Mutations in an antibody Fv modelled against an HPr family phosphocarrier protein

A phenylalanine lies among leucine, valine and alanine side chains on a largely helical surface of the target, an HPr family phosphocarrier protein from Planctomycetota. Polar and charged residues, many of them acidic, make up much of the remaining site. All structures and outcomes described here were computed, and none was measured.

Target sequence: MWAGEGTLDEPVCQTTVQIRSQNGLHLRPAMQFVDLANQYDCEITIGNEKRRGDAKSIMHVIGLAAAAGTRLEITAKGPRAEEAVEVLRAFMERQTFDEEPSEDKK

Starting Fv: VH: QVQLQESGPGLVKPSETLSLTCTVSGYSINSFDYLGWIRQPPGKGLEWIGSIVVGVIAFYNPSLKTRVTISVDTSKNQFSLKLSSVTAADTAVYYCARAMLVQGPNGGRRPSAFAIWGQGTMVTVSS VL: QSALTQPPSASGSPGQSVTISCTGTSSDVRYLNYVSWYQQHPGKAPKLMIYEVSKRASGVPDRFSGSKSGNTASLTVSGLQAEDEADYYCSSPASGGRLVFGGGTKLTVL

Structure prediction before any mutation:
């Protein structure tokens, strides 16, 4: 059994996002966010000074109660943390969460 | 049963835009699928062009980033590659591919390596 | 991540074992936990053989195995057969969401 090598030298990546969807981060987009976060092996937290939680826990994410305009910090540590942060930031800054994702460009 | 098939012109003139489409069958393209384009110049190795997390973001090979775009059309179940300002160095077999889904540590499904590939299409850049 | 370095060729006789290396830089060590290996016969698309260091893709015989030590991943083909003659590529994620392929190794069965 191989133990991970990420304990001391793992990259820590962080970004700040602002909720842009007028309906905020309600259950459906929160479930999509959690599903996307679970695609990465790294540790991921999300929140602000008021609340912070495990980005991979639906209960923690819906507990943020983030309305439009809310600023949140996403922090990832471990394998592929930079990629994880970029993917999650792009999702969280969509204008609407409830539409099918549009085709992406650079 | 899932199949990917590349299509597009086999001959492109220098300075023009190379445009390819990958048609997916046996499966509907879903949000968060990981889809990629890889090329191989004749007699040479594989080169990753870019990948897209459907509905979220695309990542590109830095050597190509200013010239490349990957897009998805879910209504046609297709994804596409455009490579602008081509030269003879862009002559290659072009492959589309889809990452396999594996079980992650929390029971979720995540993309891993490219398990499903198209058969490839040769694109020659020549005047 | 810059390059994944593979030997350009490898060979073995039927029934023997051959190991193909894939070496990254020291900054690549954690990304090699996600290394994959592809087999490519002439004129054909690559076929996934191994993913995440040592996991075999569906339908791949167990004489194909993968391992990793430090910044070097290895593909071992035991019980070498004529149909194993092909090009083999390693691949790994890299910083910035990039994906890198090694230069490839031509495996010859003698």
């Amino acid at each position: 059994m191989w133990a991970g090598e990420g304990t001391l030298d793992e990259p820590v990546c962080q970004t700040t996002v602002q909720i842009r969807s007028q309906n905020g981060l309600h259950l459906r987009p929160a479930m999509q966010f959690v599903d996307l976060a679970n695609q990465y092996d790294c540790e991921i937290t999300i929140g602000n000074e008021k609340r912070r939680g495990d980005a991979k826990s639906i209960m923690h994410v819906i507990g943020l109660a983030a309305a439009a305009g809310t600023r949140l910090e996403i922090t990832a540590k471990g394998p592929r943390a930079e990629e994880a942060v970029e993917v999650l930031r792009a999702f969280m800054e969509r204008q609407t969460f409830d539409e099918e994702p549009s085709e992406d460009k650079k | 049963q899932v199949q990917l098939q590349e299509s597009g012109p086999g001959l492109v003139k220098p300075s023009e835009t190379l445009s390819l489409t990958c048609t997916v069958s046996g499966y509907s393209i879903n949000s968060f699928d990981y889809l990629g384009w890889i090329r191989q110049p004749p007699g040479k190795g594989l080169e990753w062009i870019g990948s897209i997390v459907v509905g979220v973001i695309a990542f590109y090979n830095p050597s190509l980033k200013t010239r490349v775009t990957i897009s998805v059309d879910t209504s046609k179940n297709q994804f596409s590659l455009k490579l602008s300002s081509v030269t003879a160095a862009d002559t290659a077999v072009y492959y589309c591919a889809r990452a396999m889904l594996v079980q992650g540590p929390n029971g979720g499904r995540r993309p891993s390596a490219f398990a499903i590939w198209g058969q490839g299409t040769m694109v020659t850049v020549s005047s | 991540q810059s390059a994944l370095t593979q030997p350009p060729s490898a060979s073995g006789s039927p029934g023997q074992s051959v190991t193909i290396s894939c070496t990254g830089t020291s900054s690549d060590v954690r990304y090699l936990n996600y290394v994959s290996w592809y087999q490519q016969h002439p004129g054909k698309a690559p076929k996934l053989m191994i993913y995440e260091v040592s996991k075999r893709a569906s339908g791949v015989p167990d004489r194909f195995s993968g391992s990793k030590s430090g910044n070097t991943a290895s593909l071992t083909v035991s019980g070498l057969q004529a149909e194993d003659e092909a090009d083999y590529y390693c691949s790994s994620p890299a910083s910035g969401g990039r994906l890198v392929f090694g230069g490839g190794t031509k495996l010859t069965v003698l």

Residues were numbered sequentially along each chain, without an antibody numbering scheme. In the starting model, heavy Phe32, Val56, Ile57 and Phe59 covered the helical patch around target Leu36, Val87, Ala90 and Phe91. CDR-H3 met target Asn38, Gln39 and Asp41, while the light chain lay mainly against target Pro79 and Arg80. Each variant was made from, and compared with, the best design so far, called the reference.

(1) Methionine in place of both heavy Ser31 and heavy Phe59 gave a far poorer predicted binder. Ser31 in CDR-H1 had only grazed target Glu100, whereas Phe59 in CDR-H2 had rested against target Glu83, Glu86 and Val87. The variant could not be placed reliably on the target. Losing the broad aromatic face was a plausible cause, but the two mutations were not separated.

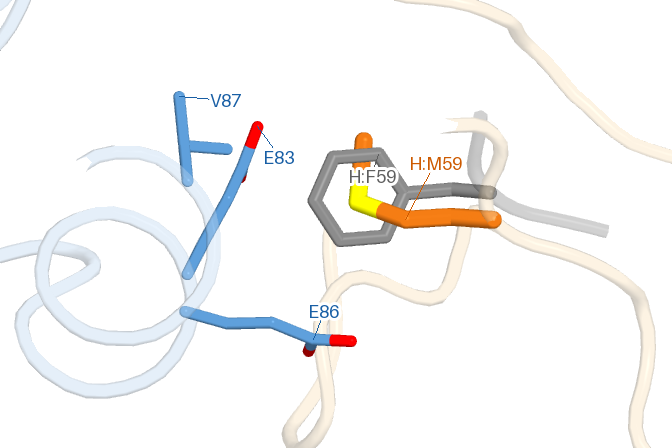
Methionine in place of heavy Phe59 near target Glu83, Glu86 and Val87, with the old side chain gray, the new one orange and target residues blue. Dashes in these pictures mark polar contacts in a single prediction; the text counts only contacts that most of the models share.

(2) With phenylalanine in place of light Arg30 and glycine in place of light Ser95, computed binding went up. Arg30 in CDR-L1 had formed a salt bridge with target Glu10 and a hydrogen bond to the backbone of target Asp9; the phenylalanine made no lasting contact. Position 95 in CDR-L3 brushed target Glu82 both before and after. These contacts did not explain the gain, although the salt bridge was evidently dispensable. Both mutations entered the reference.

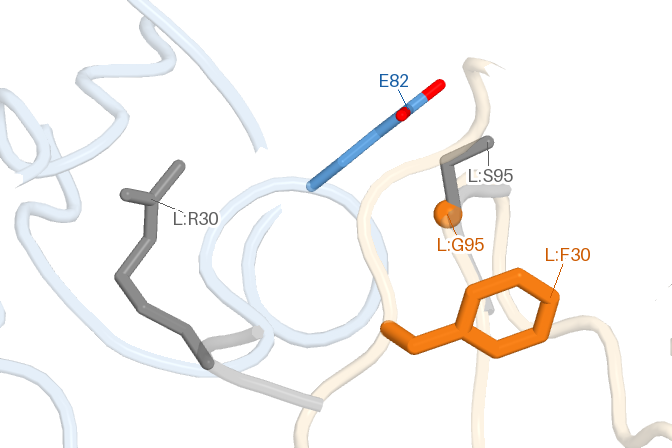
Phenylalanine in place of light Arg30 and glycine in place of light Ser95, with target Glu82 and the old binder laid onto the new pose.

(3) Tryptophan in place of light Val29 was inferior by the score. The valine, in CDR-L1, had no persistent contact with the target. The indole reached target Gly6 and Leu8, but the pose moved, suggesting that this extra peripheral contact came at the expense of the overall fit. The mutation was dropped.

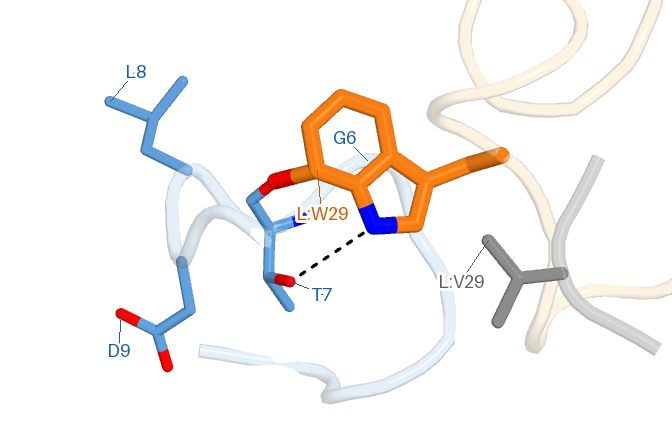
Tryptophan in place of light Val29 beside target Gly6, Thr7, Leu8 and Asp9, with the old binder laid onto the new pose.

(4) The predicted effect of aspartate in place of heavy Pro105, together with isoleucine in place of light Asp28, was negative. Pro105 in CDR-H3 had lightly touched target Asn38 and Asp41, and its replacement put a carboxylate close to that of Asp41. Light position 28 made no steady contact in either form. The Fv shifted, and light Pro93 lost its packing against target Arg80. Charge repulsion may have contributed, but neither mutation could be blamed individually, and neither was kept.

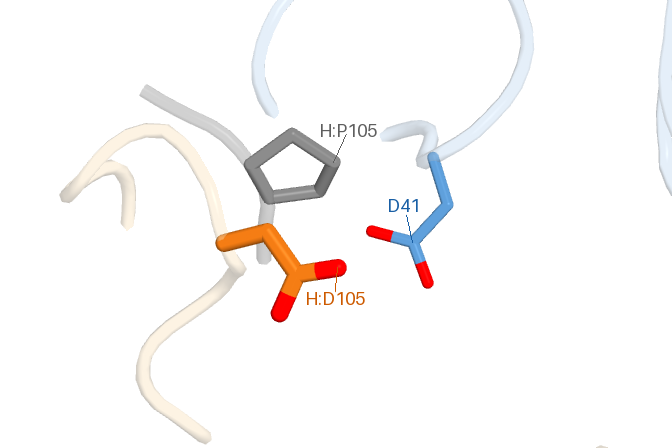
Aspartate in place of heavy Pro105, shown with target Asp41.

(5) Valine in place of heavy Pro105, this time alone, also lowered computed binding. It made only glancing contact with target Asn38, Tyr40, Asp41 and Lys56. Since a neutral residue was disfavored too, charge could not be the whole explanation at this position. Proline, which restricts the backbone, may have helped to shape CDR-H3, and it was retained.

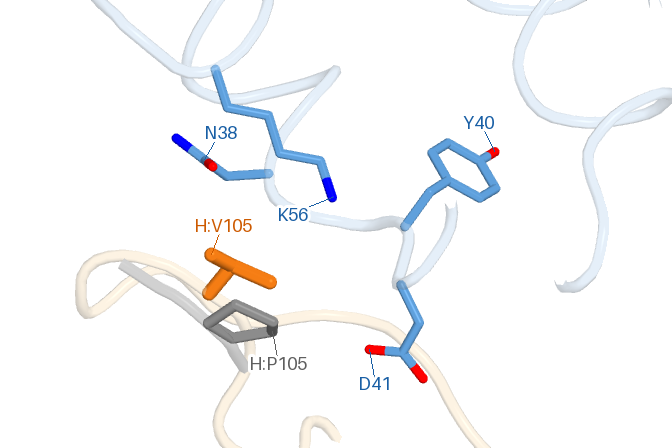
Valine in place of heavy Pro105 among target Asn38, Tyr40, Asp41 and Lys56.

(6) Methionine in place of heavy Ala58 was expected to hurt severely. The alanine had no stable target contact, yet the variant yielded no dependable model of the complex, so contacts offered no explanation. Because position 58 lay between the contacting residues Ile57 and Phe59, a longer side chain might have disturbed CDR-H2. The reference stood.

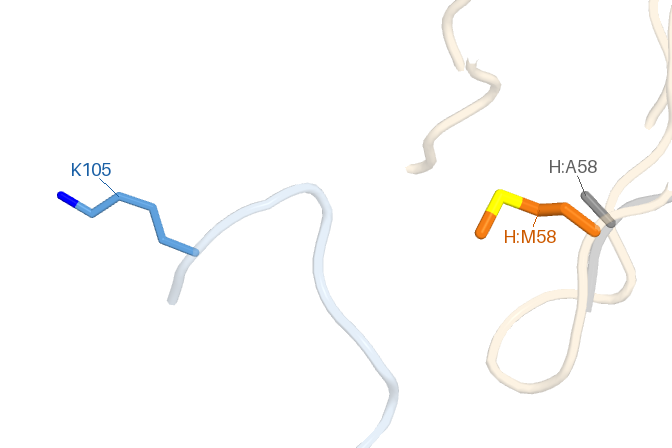
Methionine in place of heavy Ala58, shown with target Lys105.

(7) A variant carrying histidine in place of heavy Phe59 and alanine in place of heavy Gly108 was markedly inferior by the score. The histidine hydrogen-bonded to target Glu86, replacing the phenylalanine's packing across target Glu83, Glu86 and Val87. In CDR-H3, Ala108 pressed against target Asn38, which the glycine had merely skimmed. The pose changed, and heavy Ile57 gained contact with target Glu86. The new interactions apparently did not make up for the lost nonpolar surface or loop flexibility, and the pair was discarded.

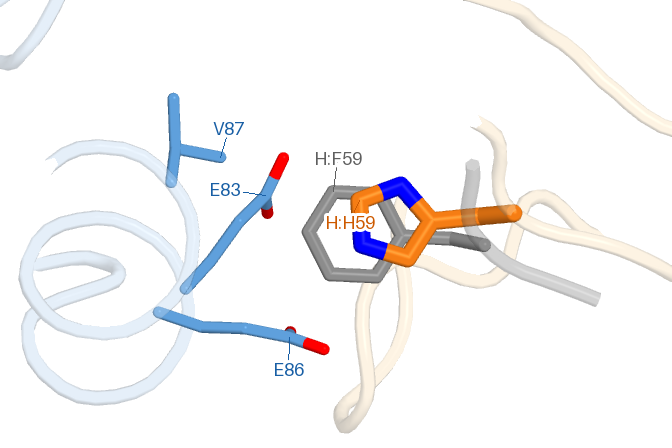
Histidine in place of heavy Phe59 beside target Glu83, Glu86 and Val87.

(8) Valine in place of heavy Ile57 produced a better predicted binder. Both side chains packed against target Val87 and Ala90, so the contact partners did not account for the difference. The pose did adjust, and the removal of one carbon may have let CDR-H2 settle more comfortably on the helix while remaining hydrophobic. This variant became the reference.

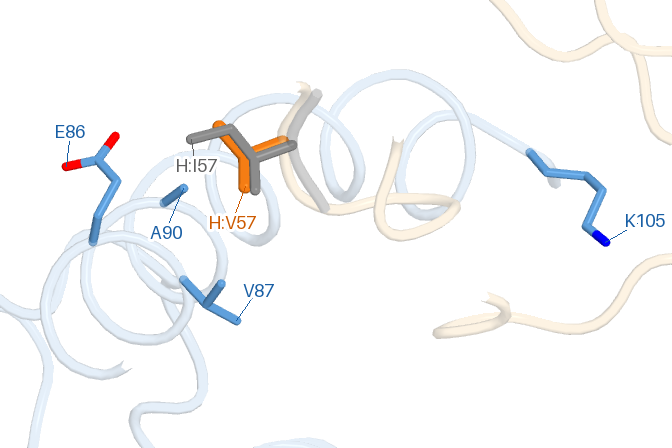
Valine in place of heavy Ile57, with target Glu86, Val87, Ala90 and Lys105.

(9) Computed binding fell steeply with methionine in place of heavy Phe32. In the reference, this CDR-H1 ring had lain against target Gln32, Asp35, Leu36 and Phe91. Methionine scarcely reached target Gln39, and the backbone hydrogen bond from heavy Gly55 to target Arg94 also disappeared. A flexible chain, though hydrophobic, seemed unable to substitute for a flat ring spanning this surface. Phe32 was kept.

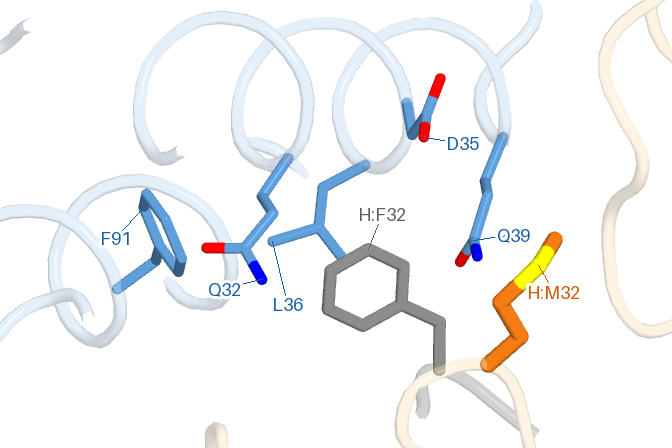
Methionine in place of heavy Phe32, with target Gln32, Asp35, Leu36, Gln39 and Phe91.

(10) Leucine in place of heavy Arg109, combined with glutamine in place of heavy Arg110, had a strongly negative predicted effect. Position 109 stayed at the fringe of target Gln39. Gln110 preserved the packing against that residue but exchanged the salt bridge with target Asp41 for a neutral hydrogen bond, and the Fv moved. Removing two positive charges from CDR-H3 probably suited the acidic site badly, although their shares were unresolved. Both arginines remained.

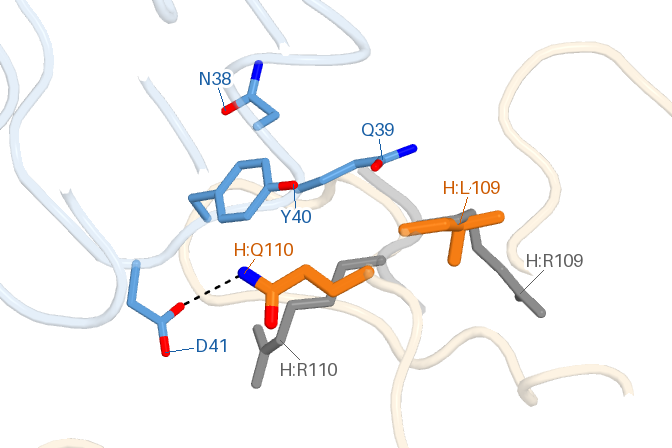
Glutamine in place of heavy Arg110 and leucine in place of heavy Arg109, near target Asn38, Gln39, Tyr40 and Asp41.

(11) Glycine in place of heavy Asn106 made the Fv a much poorer predicted binder. The asparagine had both hydrogen-bonded to and packed against target Asn38; glycine did neither. As the pose shifted, heavy Gly55 lost its hydrogen bond to target Arg94, heavy Val56 its contact with target Leu36, and heavy Arg110 its salt bridge with target Asp41. These wider losses suggested that the amide pairing helped to position the whole Fv. The mutation was rejected.

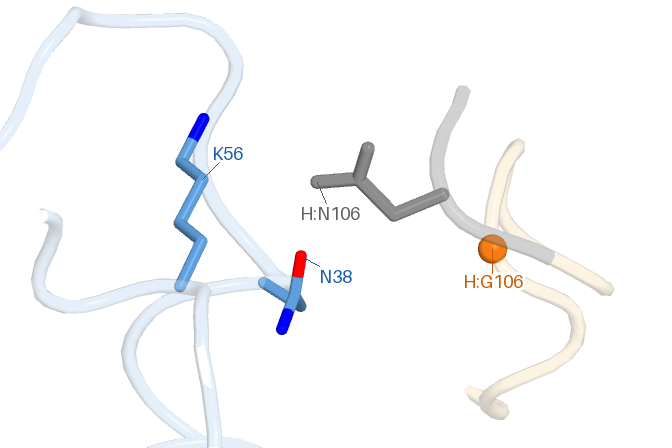
Glycine in place of heavy Asn106, shown with target Asn38 and Lys56.

(12) Alanine in place of heavy Val56 sent computed binding sharply down. This CDR-H2 valine had nestled among target Leu36, Val87, Ala90 and Phe91, whereas alanine made only faint contact with the first three. In the altered pose, heavy Val53 reached target Val87, but heavy Asn106 no longer packed against target Asn38. A methyl group was probably too small to fill the hydrophobic patch, and valine stayed.

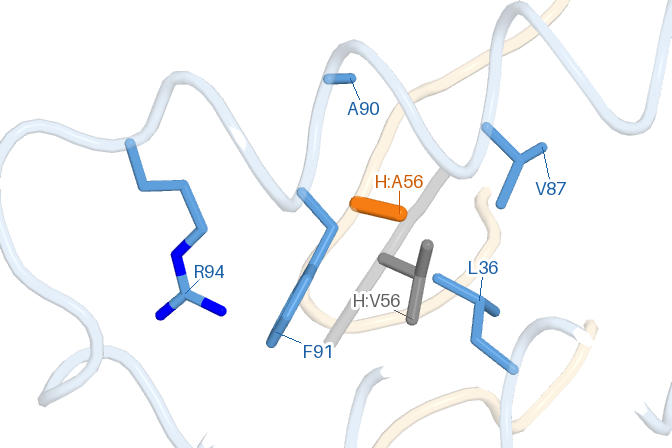
Alanine in place of heavy Val56, with target Leu36, Val87, Ala90, Phe91 and Arg94.

(13) Leucine in place of heavy Phe59 was far inferior by the score. No trustworthy pose emerged to replace the one in which the ring covered target Glu83, Glu86 and Val87. Unlike the methionine and histidine variants, this one isolated position 59. All three were consistent with a need for a large, flat, nonpolar side chain lying over the valine and the aliphatic portions of the glutamates. The reference was unchanged.

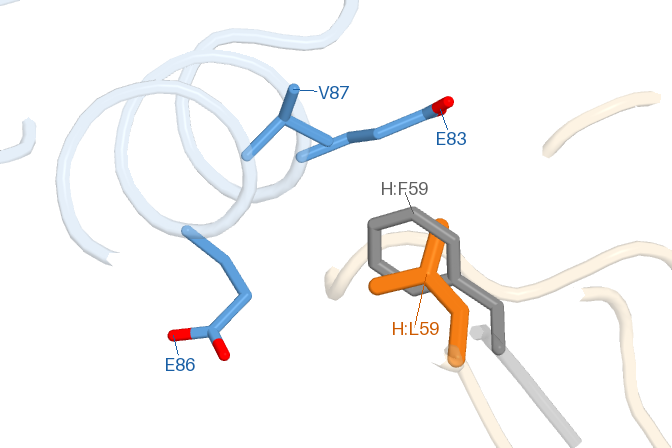
Leucine in place of heavy Phe59 beside target Glu83, Glu86 and Val87.

(14) Arginine in place of heavy Tyr34 was expected to help. The CDR-H1 tyrosine had made no consistent target contact, but arginine formed a salt bridge with target Glu83 and a hydrogen bond to target Tyr40. The pose shifted, and heavy Phe32 gained a backbone hydrogen bond to target Gln39. The long cationic side chain also approached target Arg80, but the new bonds apparently outweighed any repulsion. The mutation was carried into the reference.

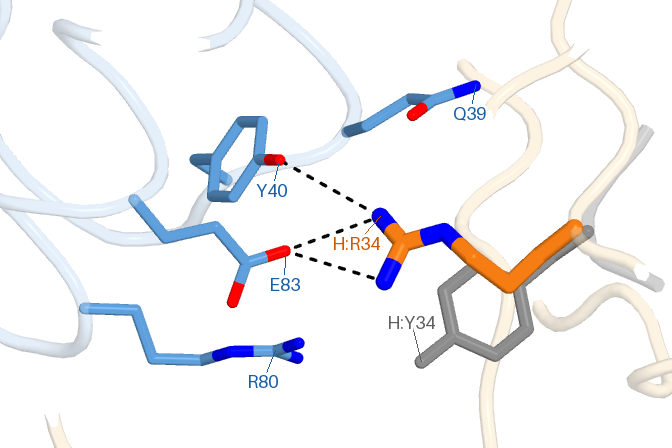
Arginine in place of heavy Tyr34 among target Gln39, Tyr40, Arg80 and Glu83.

(15) For phenylalanine in place of heavy Val56, the predicted effect was large and negative. The ring kept contact with target Leu36 and Phe91 but not Val87 or Ala90, and in the displaced pose heavy Phe32 came away from target Gln32 and Phe91. New contacts from heavy Arg110 to target Asp41 and from light Asn71 to target Trp2 did not compensate. Taken with the alanine variant, this implied a narrow size preference, and valine was again retained.

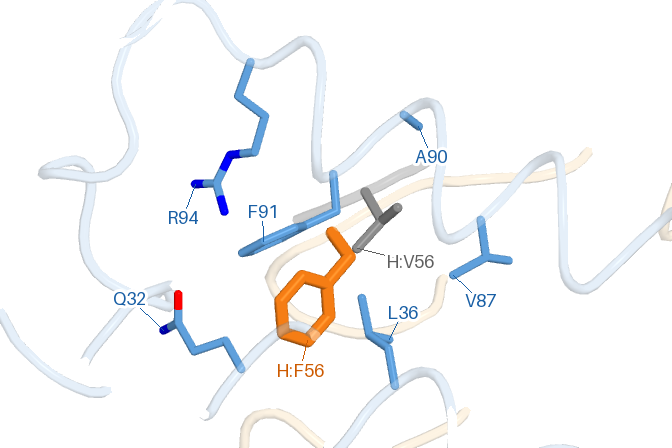
Phenylalanine in place of heavy Val56, with target Gln32, Leu36, Val87, Ala90, Phe91 and Arg94.

(16) Alanine in place of heavy Ile52 left computed binding essentially unchanged. Neither residue engaged the target steadily from this CDR-H2 position. Elsewhere, light Phe30 formed a backbone hydrogen bond with target Met1, light Leu32 packed against target Glu5, and light Lys68 made a salt bridge with the same glutamate. These contacts near the target's N-terminus brought no net benefit, and the mutation was not adopted.

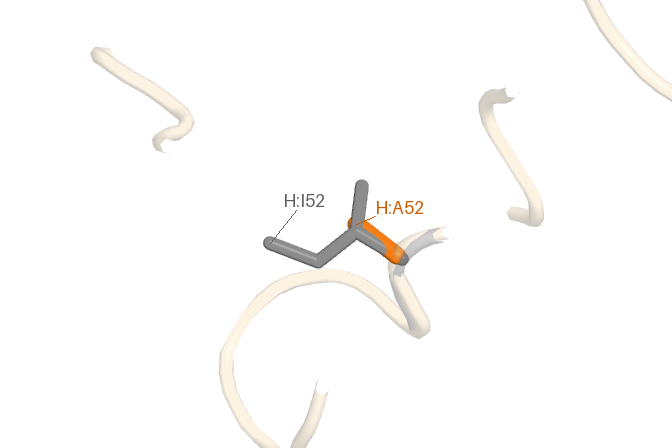
Alanine in place of heavy Ile52, with no target residue close enough to be drawn.

The best design overall was variant 14, which carried arginine in place of heavy Tyr34, valine in place of heavy Ile57, phenylalanine in place of light Arg30 and glycine in place of light Ser95. It was a far better predicted binder than the starting Fv, and its interface was modelled with confidence.

Final Fv: VH: QVQLQESGPGLVKPSETLSLTCTVSGYSINSFDRLGWIRQPPGKGLEWIGSIVVGVVAFYNPSLKTRVTISVDTSKNQFSLKLSSVTAADTAVYYCARAMLVQGPNGGRRPSAFAIWGQGTMVTVSS VL: QSALTQPPSASGSPGQSVTISCTGTSSDVFYLNYVSWYQQHPGKAPKLMIYEVSKRASGVPDRFSGSKSGNTASLTVSGLQAEDEADYYCSSPAGGGRLVFGGGTKLTVL

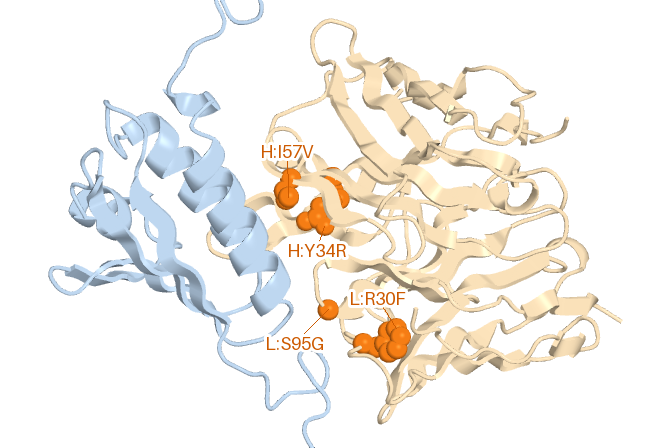
The whole final complex, with the target pale blue, the binder pale orange and side chains that differ from the start as orange spheres.

Against this target, the predictions favored closely fitted nonpolar side chains over Leu36, Val87, Ala90 and Phe91: phenylalanine at heavy 32 and 59, and valine at heavy 56 and 57. Around that patch, they favored asparagine at heavy 106 for target Asn38, arginine at heavy 34 for target Glu83 and Tyr40, and, on less direct evidence, arginine at heavy 110 for target Asp41. Light Tyr31, Tyr34 and Pro93 supplied packing around target Arg80, although they were never varied. The predictions disfavored replacing either heavy-chain phenylalanine, making heavy 56 smaller or larger, enlarging heavy Ala58, and removing the proline at heavy 105 or the pair of arginines in CDR-H3. Extra contacts with the target's N-terminal segment offered no computed advantage.